The binder covers a strand of the target and the face of a neighbouring helix. The target is an arrestin-like N-terminal domain-containing protein from the TACK group. In the starting 68-residue minibinder, the first strand pairs with the target's strand, and the first helix lies against the target's helix. All structures and outcomes here are computed, not measured, so real binding may differ.

Target sequence: MGLRIDVRITNVSGERLWDYDKPLPSRASLSIDINIMEPTRTQGGMEAPFMFMISYSPPLAHISVKGRVVVTGTNEEVEGMVQEHKRSRQPPAPLLQAVSTACLAEAIVLCRSLNVPPPIPPLTPPPSQPERSQEGGPLSYTR

Starting binder: MKYTLTRVLIDLYGDGRIKVRFFYKDPDGEIKYVEFEGRVDPDDPEARIALVESWQQEFKAFLDRLNQ

A model of the two together, with the target as the first chain:
């Protein structure tokens, strides 16, 4: 009995906050916030709006991804998810993982355009460099 | 002062339409944008990402021409 989880992205937004005339800071940290809102039942399951946000310290950029996560499955499986979400005040881990995976892929693309460091997944090759050679530094979002 | 990218907005519709707006600032500080519109299979995220990356390259070339 497998639940099916689909992530339906509707909007991706990115804004550069760091002045292009200033060198990038030698260190920057990022924070990822995921909010999956209270689900509603649908004909074949449930759906919930979500927001995925990346912020930097110092403020290099702000990136957001919005959409809905859609779950299909048996009535018992779906109702269990809905009640667990309400009880725990946290979205189920499979939903968080699905949203995170889909949104990170979109965020990386925007980071290239904005010439800011991408979110760093575990065990990946190092990014090109802090000012990215393809979108590099004072070379605009080409940096 | 140069022309610089300030914001990217991507809108994804259920029928497969996709719009991308690249906002940029001119040397006078005025915000302008370039918009690309197309259609992709909504169930094929790799095709969507490839299309957006292609439009990013076109926009980058556009800005580079403005900044020469």

Each round modifies the working design, meaning the best one so far. Replacements are always in the binder.

## Round 1: Phe59 to Ser

Phe59, in the binder's helix, has no steady target contact. With Ser, predicted affinity declines. Ser makes no contact either, and binder Gln56 loses its hydrogen bond to the backbone of target Val109. Phe59 may support the helix from within, and it stays.

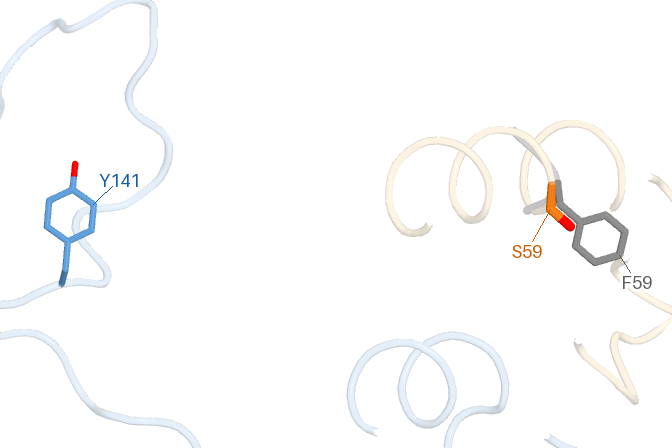
Phe59 to Ser and target Tyr141, with the old side chain gray, the new one orange and target residues blue. Dashes in these pictures mark polar contacts in a single prediction; some don't hold up in repeat predictions, and the text doesn't count them.

## Round 2: Leu5 to Val, Glu53 to Tyr

Strand residue Leu5 packs against target Ser113 and Leu114, and its backbone bonds to target Tyr20. Helix residue Glu53 rests on target Val109 and forms a salt bridge with target Arg112. When both replacements go in, modelled binding weakens. The shorter Val no longer reaches Ser113, while Tyr only grazes Arg112. Either could be responsible, and neither is kept.

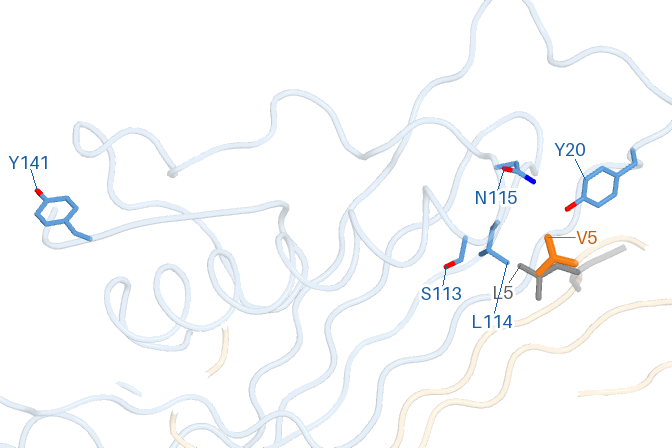
Leu5 to Val, with target Tyr20, Ser113, Leu114, Asn115 and Tyr141.

## Round 3: Thr4 to Gln

Thr4, early in the strand, leans on target Tyr20. The computed verdict on Gln is neutral. It makes the same contact, and the working design stands.

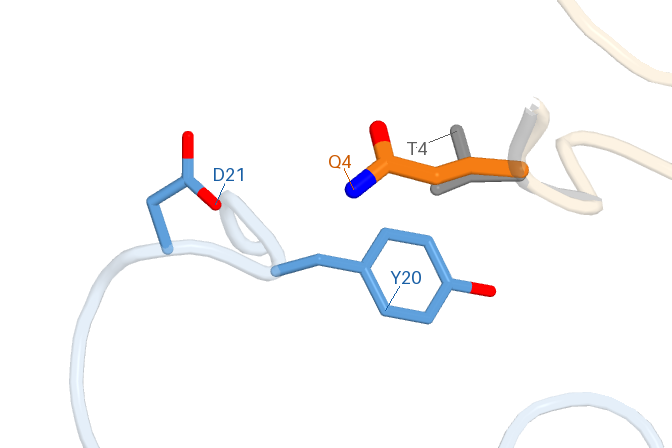
Thr4 to Gln, with target Tyr20 and Asp21.

## Round 4: Thr4 to Gln, Ile49 to Arg

Thr4 lies on target Tyr20, and helix residue Ile49 only brushes target Ala105, Glu106 and Val109. The way I read the prediction, this pair is a gain. Arg49 packs against all three helix residues and forms a salt bridge with Glu106. Since Gln4 alone was neutral, the credit probably belongs to Arg's reach and positive charge. Both replacements carry forward.

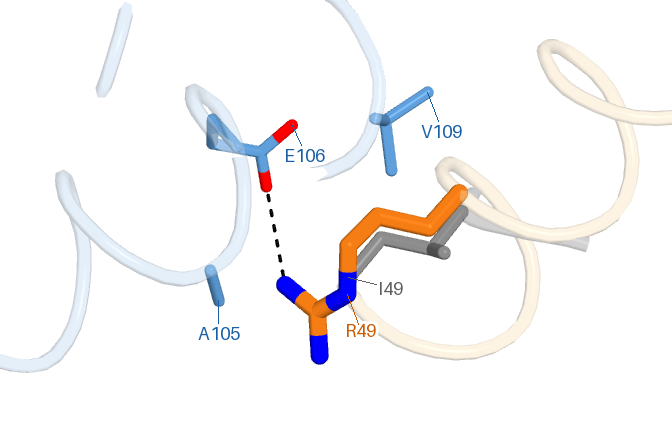
Ile49 to Arg, with target Ala105, Glu106 and Val109.

## Round 5: Glu53 to Gln

Glu53 contacts target Val109 and pairs with target Arg112. The Gln variant is predicted to preserve affinity. It touches both only lightly, so the salt bridge seems dispensable. Glu53 stays.

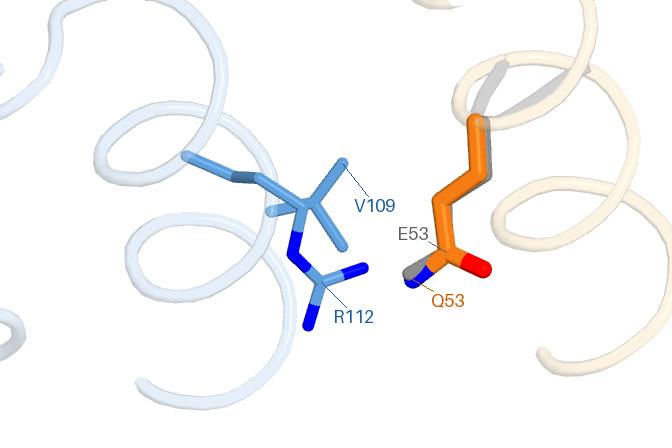
Glu53 to Gln, with target Val109 and Arg112.

## Round 6: Leu12 to Glu, Phe22 to Val

Leu12 packs on target Ile9 and Thr10, with a backbone bond to the latter. Phe22, on the second strand, skims target Ser113. Expected affinity falls below the working design's. Glu12 keeps Leu's contacts but sits near target Glu106, and binder Arg49 loses its packing on target Ala105 and Glu106. Charge repulsion is plausible, though Val22, now out of contact, may also weaken the fold. Both are dropped.

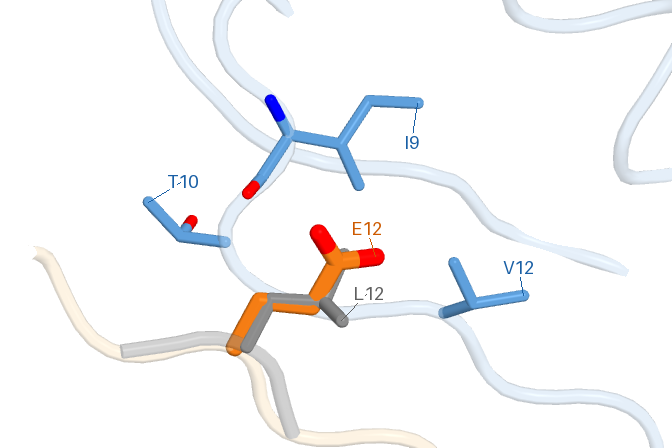
Leu12 to Glu, with target Ile9, Thr10 and Val12.

## Round 7: Gln4 to Thr, Ile10 to Val

Gln4 touches target Tyr20. Ile10 packs on target Val12 and makes backbone bonds with target Asn11 and Val12. With both replaced, predicted binding holds steady. These contacts all survive, suggesting that a slightly smaller branched residue suffices at position 10. Neither is adopted.

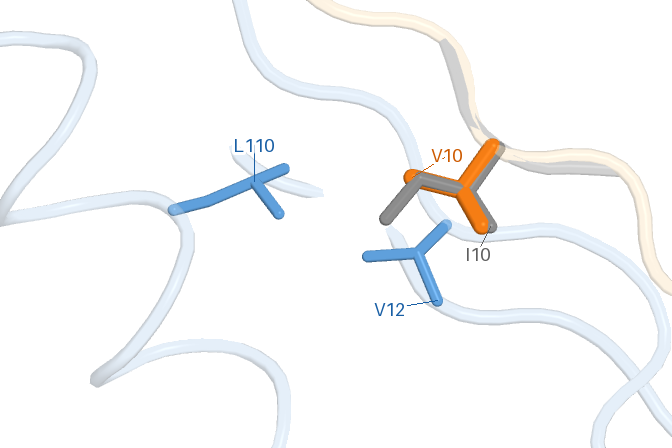
Ile10 to Val, with target Val12 and Leu110.

## Round 8: Ile10 to Tyr, Asp11 to His

Ile10 sits on target Val12, and both it and Asp11 hydrogen-bond to target Asn11. The modelled verdict is a loss. His11 keeps its bond, while Tyr10 holds on to Val12 but loses the backbone bond to Asn11. The ring may be too bulky here, though it is not tested alone. The pair is discarded.

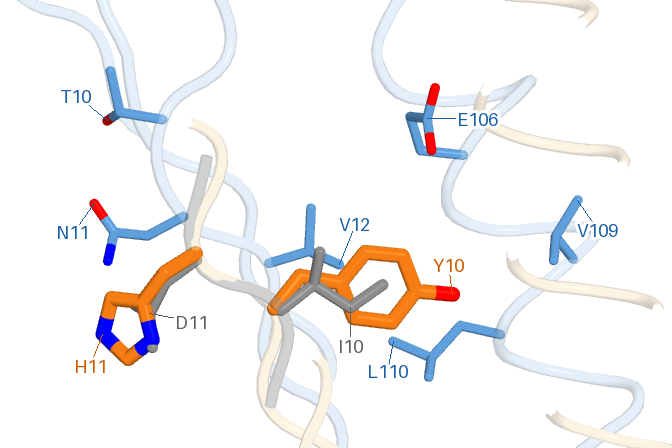
Ile10 to Tyr and Asp11 to His, with target Thr10, Asn11, Val12, Glu106, Val109 and Leu110.

## Round 9: Thr6 to Ser, Glu53 to Tyr

Thr6 pairs through its backbone with target Arg16, and Glu53 meets target Val109 and Arg112. I read this one as a predicted loss. Ser6 keeps the pairing, but Tyr53 has no steady contact. Tyr53 also appeared in round 2, making it the likelier culprit, although Ser favors strands less than Thr does. Neither stays.

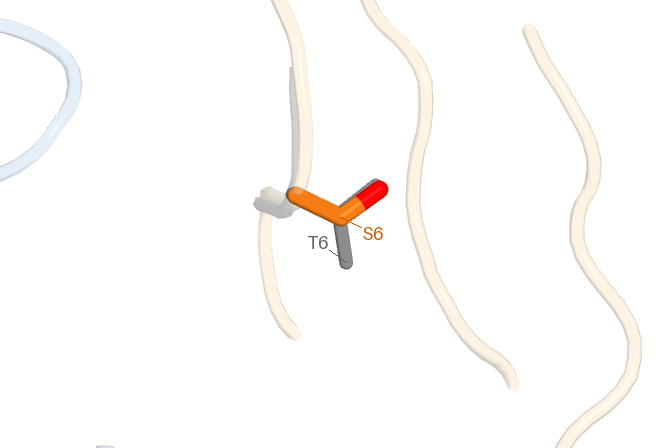
Thr6 to Ser, with no target residue close enough to draw.

## Round 10: Val8 to Thr, Leu12 to Phe

Val8 pairs with the backbone of target Gly14, and Leu12 lies on target Ile9 and Thr10. This variant is predicted to lower affinity sharply. It cannot be placed reliably on the target, so there are no contacts to interpret. Thr may put a hydroxyl somewhere greasy, but Phe12 could contribute too. Both are rejected.

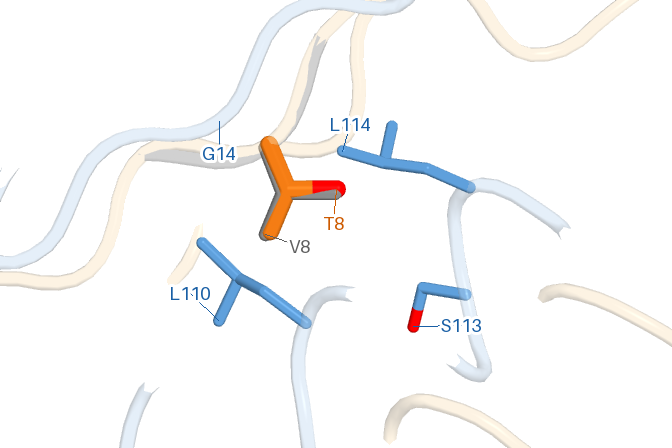
Val8 to Thr, laid onto the earlier design's pose, with target Gly14, Leu110, Ser113 and Leu114.

## Round 11: Val8 to Ile, Leu9 to Phe

Val8 bonds to the backbone of target Gly14, and Leu9 covers target Ser13. Predicted affinity shows no real departure from the working design. Ile8 adds packing on target Leu114, and Phe9 still covers Ser13. Larger hydrophobic residues appear to fit without helping, and neither is kept.

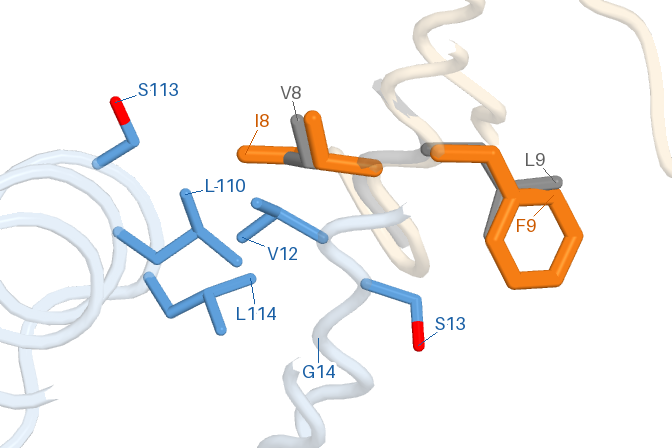
Val8 to Ile and Leu9 to Phe, with target Val12, Ser13, Gly14, Leu110, Ser113 and Leu114.

## Round 12: Asp11 to Asn, Leu12 to Tyr

Asp11 hydrogen-bonds to target Asn11, and Leu12 contacts target Ile9 and Thr10. When these replacements enter, computed binding improves. The old contacts persist at both positions, and Tyr12 also packs against target Glu106 and hydrogen-bonds to it. Binder Arg49 gives up packing on target Ala105 and Glu106, and binder Ile10 loses its bond to target Asn11. Tyr's hydroxyl is an attractive explanation, but removing Asp's charge may matter too. Both join the working design.

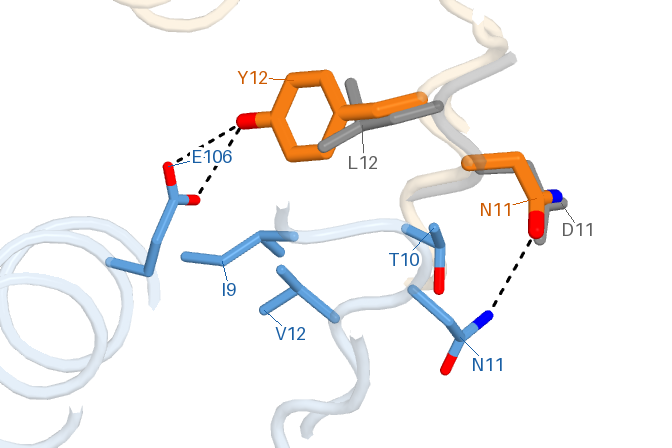
Leu12 to Tyr and Asp11 to Asn, with target Ile9, Thr10, Asn11, Val12 and Glu106.

## Round 13: Tyr12 to Met, Trp55 to Ile

Tyr12 touches target Ile9, Thr10 and Glu106, while helix residue Trp55 has no lasting target contact. The predicted verdict is a loss. Met12 no longer engages Glu106 and the binder shifts, breaking the bonds from binder Glu53 to target Arg112 and from binder Gln56 to target Val109. Ile55 makes no contact, but could disturb the binder's own packing. Both are reverted.

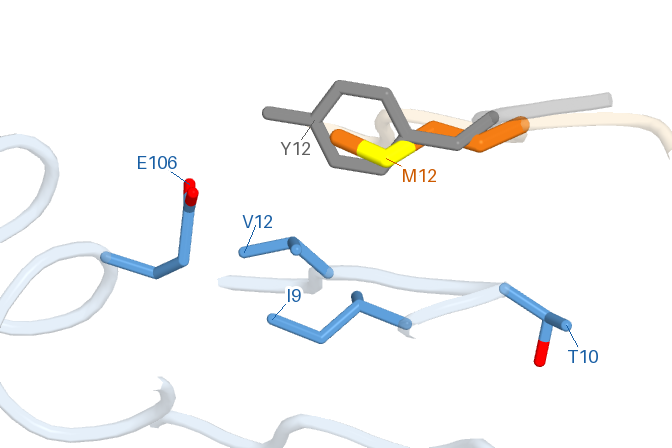
Tyr12 to Met, with target Ile9, Thr10, Val12 and Glu106.

## Round 14: Arg7 to Ser, Gln56 to Arg

Strand residue Arg7 forms a salt bridge with target Glu15. Gln56 hydrogen-bonds to target Ser113 and the Val109 backbone. As I see it, the pair is a predicted non-event. Ser7 still touches Glu15, and Arg56 packs on target Arg112 and Ser113 despite the like charge. New packing may offset the lost bonds. The working design is unchanged.

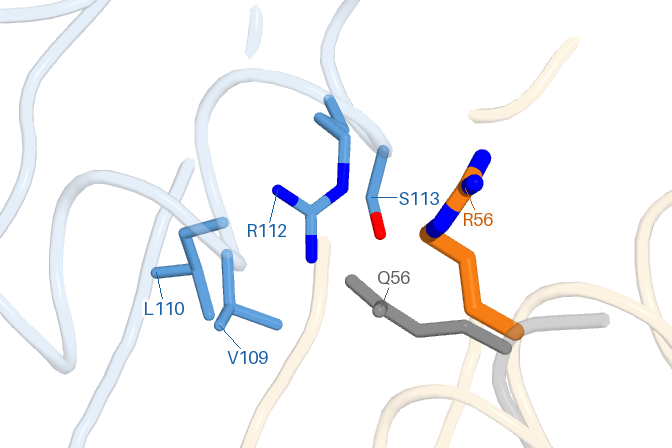
Gln56 to Arg, with target Val109, Leu110, Arg112 and Ser113.

## Round 15: Leu9 to Ala, Arg49 to Tyr

Leu9 rests on target Ser13, and Arg49 by now just grazes target Ala105. The variant is expected to preserve affinity. Ala9 brushes target Val12 and Ser13, and Tyr49 brushes target Glu106. Arg49 had already loosened, which may explain the tolerance. Neither carries forward.

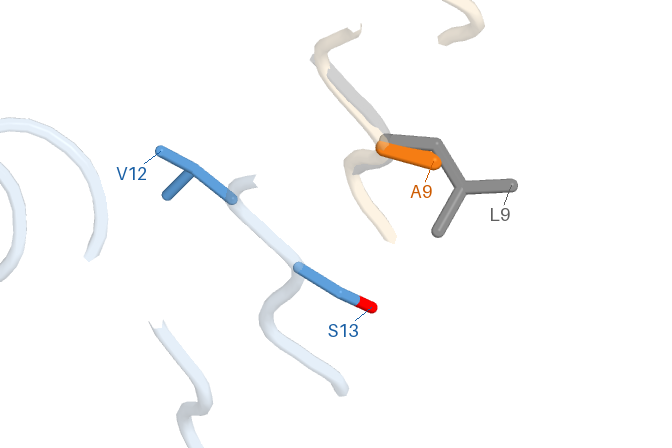
Leu9 to Ala, with target Val12 and Ser13.

## Round 16: Ile18 to Val

Ile18, on the second strand, makes no consistent target contact. With Val, predicted affinity improves. Val18 makes none either, but binder Arg49 regains its packing on target Ala105 and Glu106 and its salt bridge to Glu106. Subtle repacking inside the binder may reposition the helix. Val18 is kept.

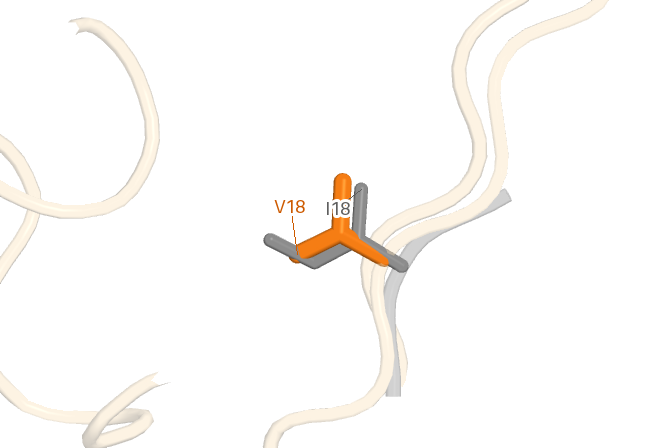
Ile18 to Val, with no target residue close enough to draw.

## Round 17: Val8 to Thr, Arg48 to Glu

Val8 pairs with target Gly14, and helix residue Arg48 lightly touches target Ile9 and Glu106. With both replaced, modelled binding drops steeply, and no reliable bound arrangement emerges. Thr8 is shared with round 10, which points to its polarity, though Glu48 could also repel Glu106. Both are discarded.

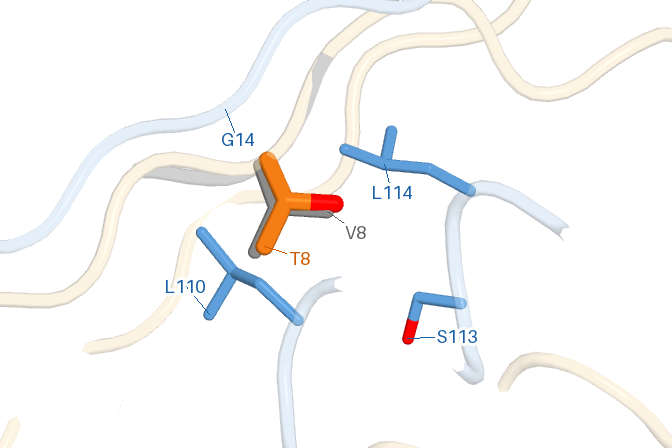
Val8 to Thr, overlaid on the earlier design's pose, with target Gly14, Leu110, Ser113 and Leu114.

## What the target wants

The best design comes from round 16 and carries Gln4, Asn11, Tyr12, Val18 and Arg49. It is predicted to bind far better than the start, with a confidently modelled interface.

Final binder: MKYQLTRVLINYYGDGRVKVRFFYKDPDGEIKYVEFEGRVDPDDPEARRALVESWQQEFKAFLDRLNQ

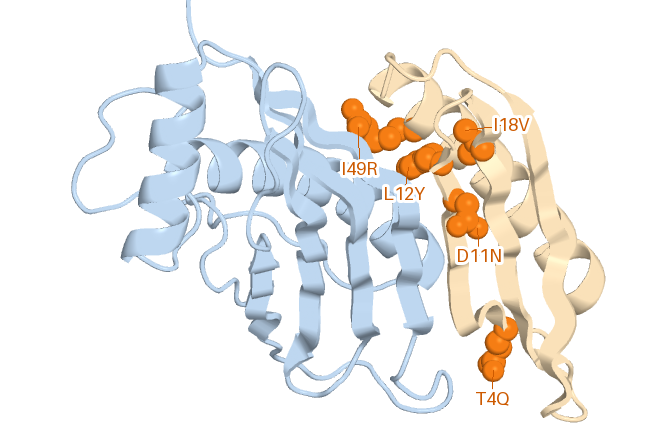
The whole final complex, with the target pale blue, the binder pale orange and side chains that differ from the start as orange spheres.

The predictions favor an intact edge strand, with binder positions 6, 8, 10 and 12 pairing with target Arg16, Gly14, Val12 and Thr10. Along it they prefer Leu at 5 and Val or Ile at 8 and 10, near target Leu110 and Leu114. Positions 4, 7 and 9 look permissive.

Target Glu106 figures in every predicted gain, and is best served by binder Tyr12 and Arg49, a hydrogen-bond donor and a long positive side chain. Further along the helix, Glu or Gln suits position 53, while Gln or Arg at 56 reaches target Ser113.

The predictions argue most strongly against Thr at 8, and also against acids near target Glu106 and Tyr at 10 or 53, though all of these were tried only in pairs. Residues off the interface deserve care too: trimming Ile18 helps in the model, while replacing Phe59 with Ser hurts.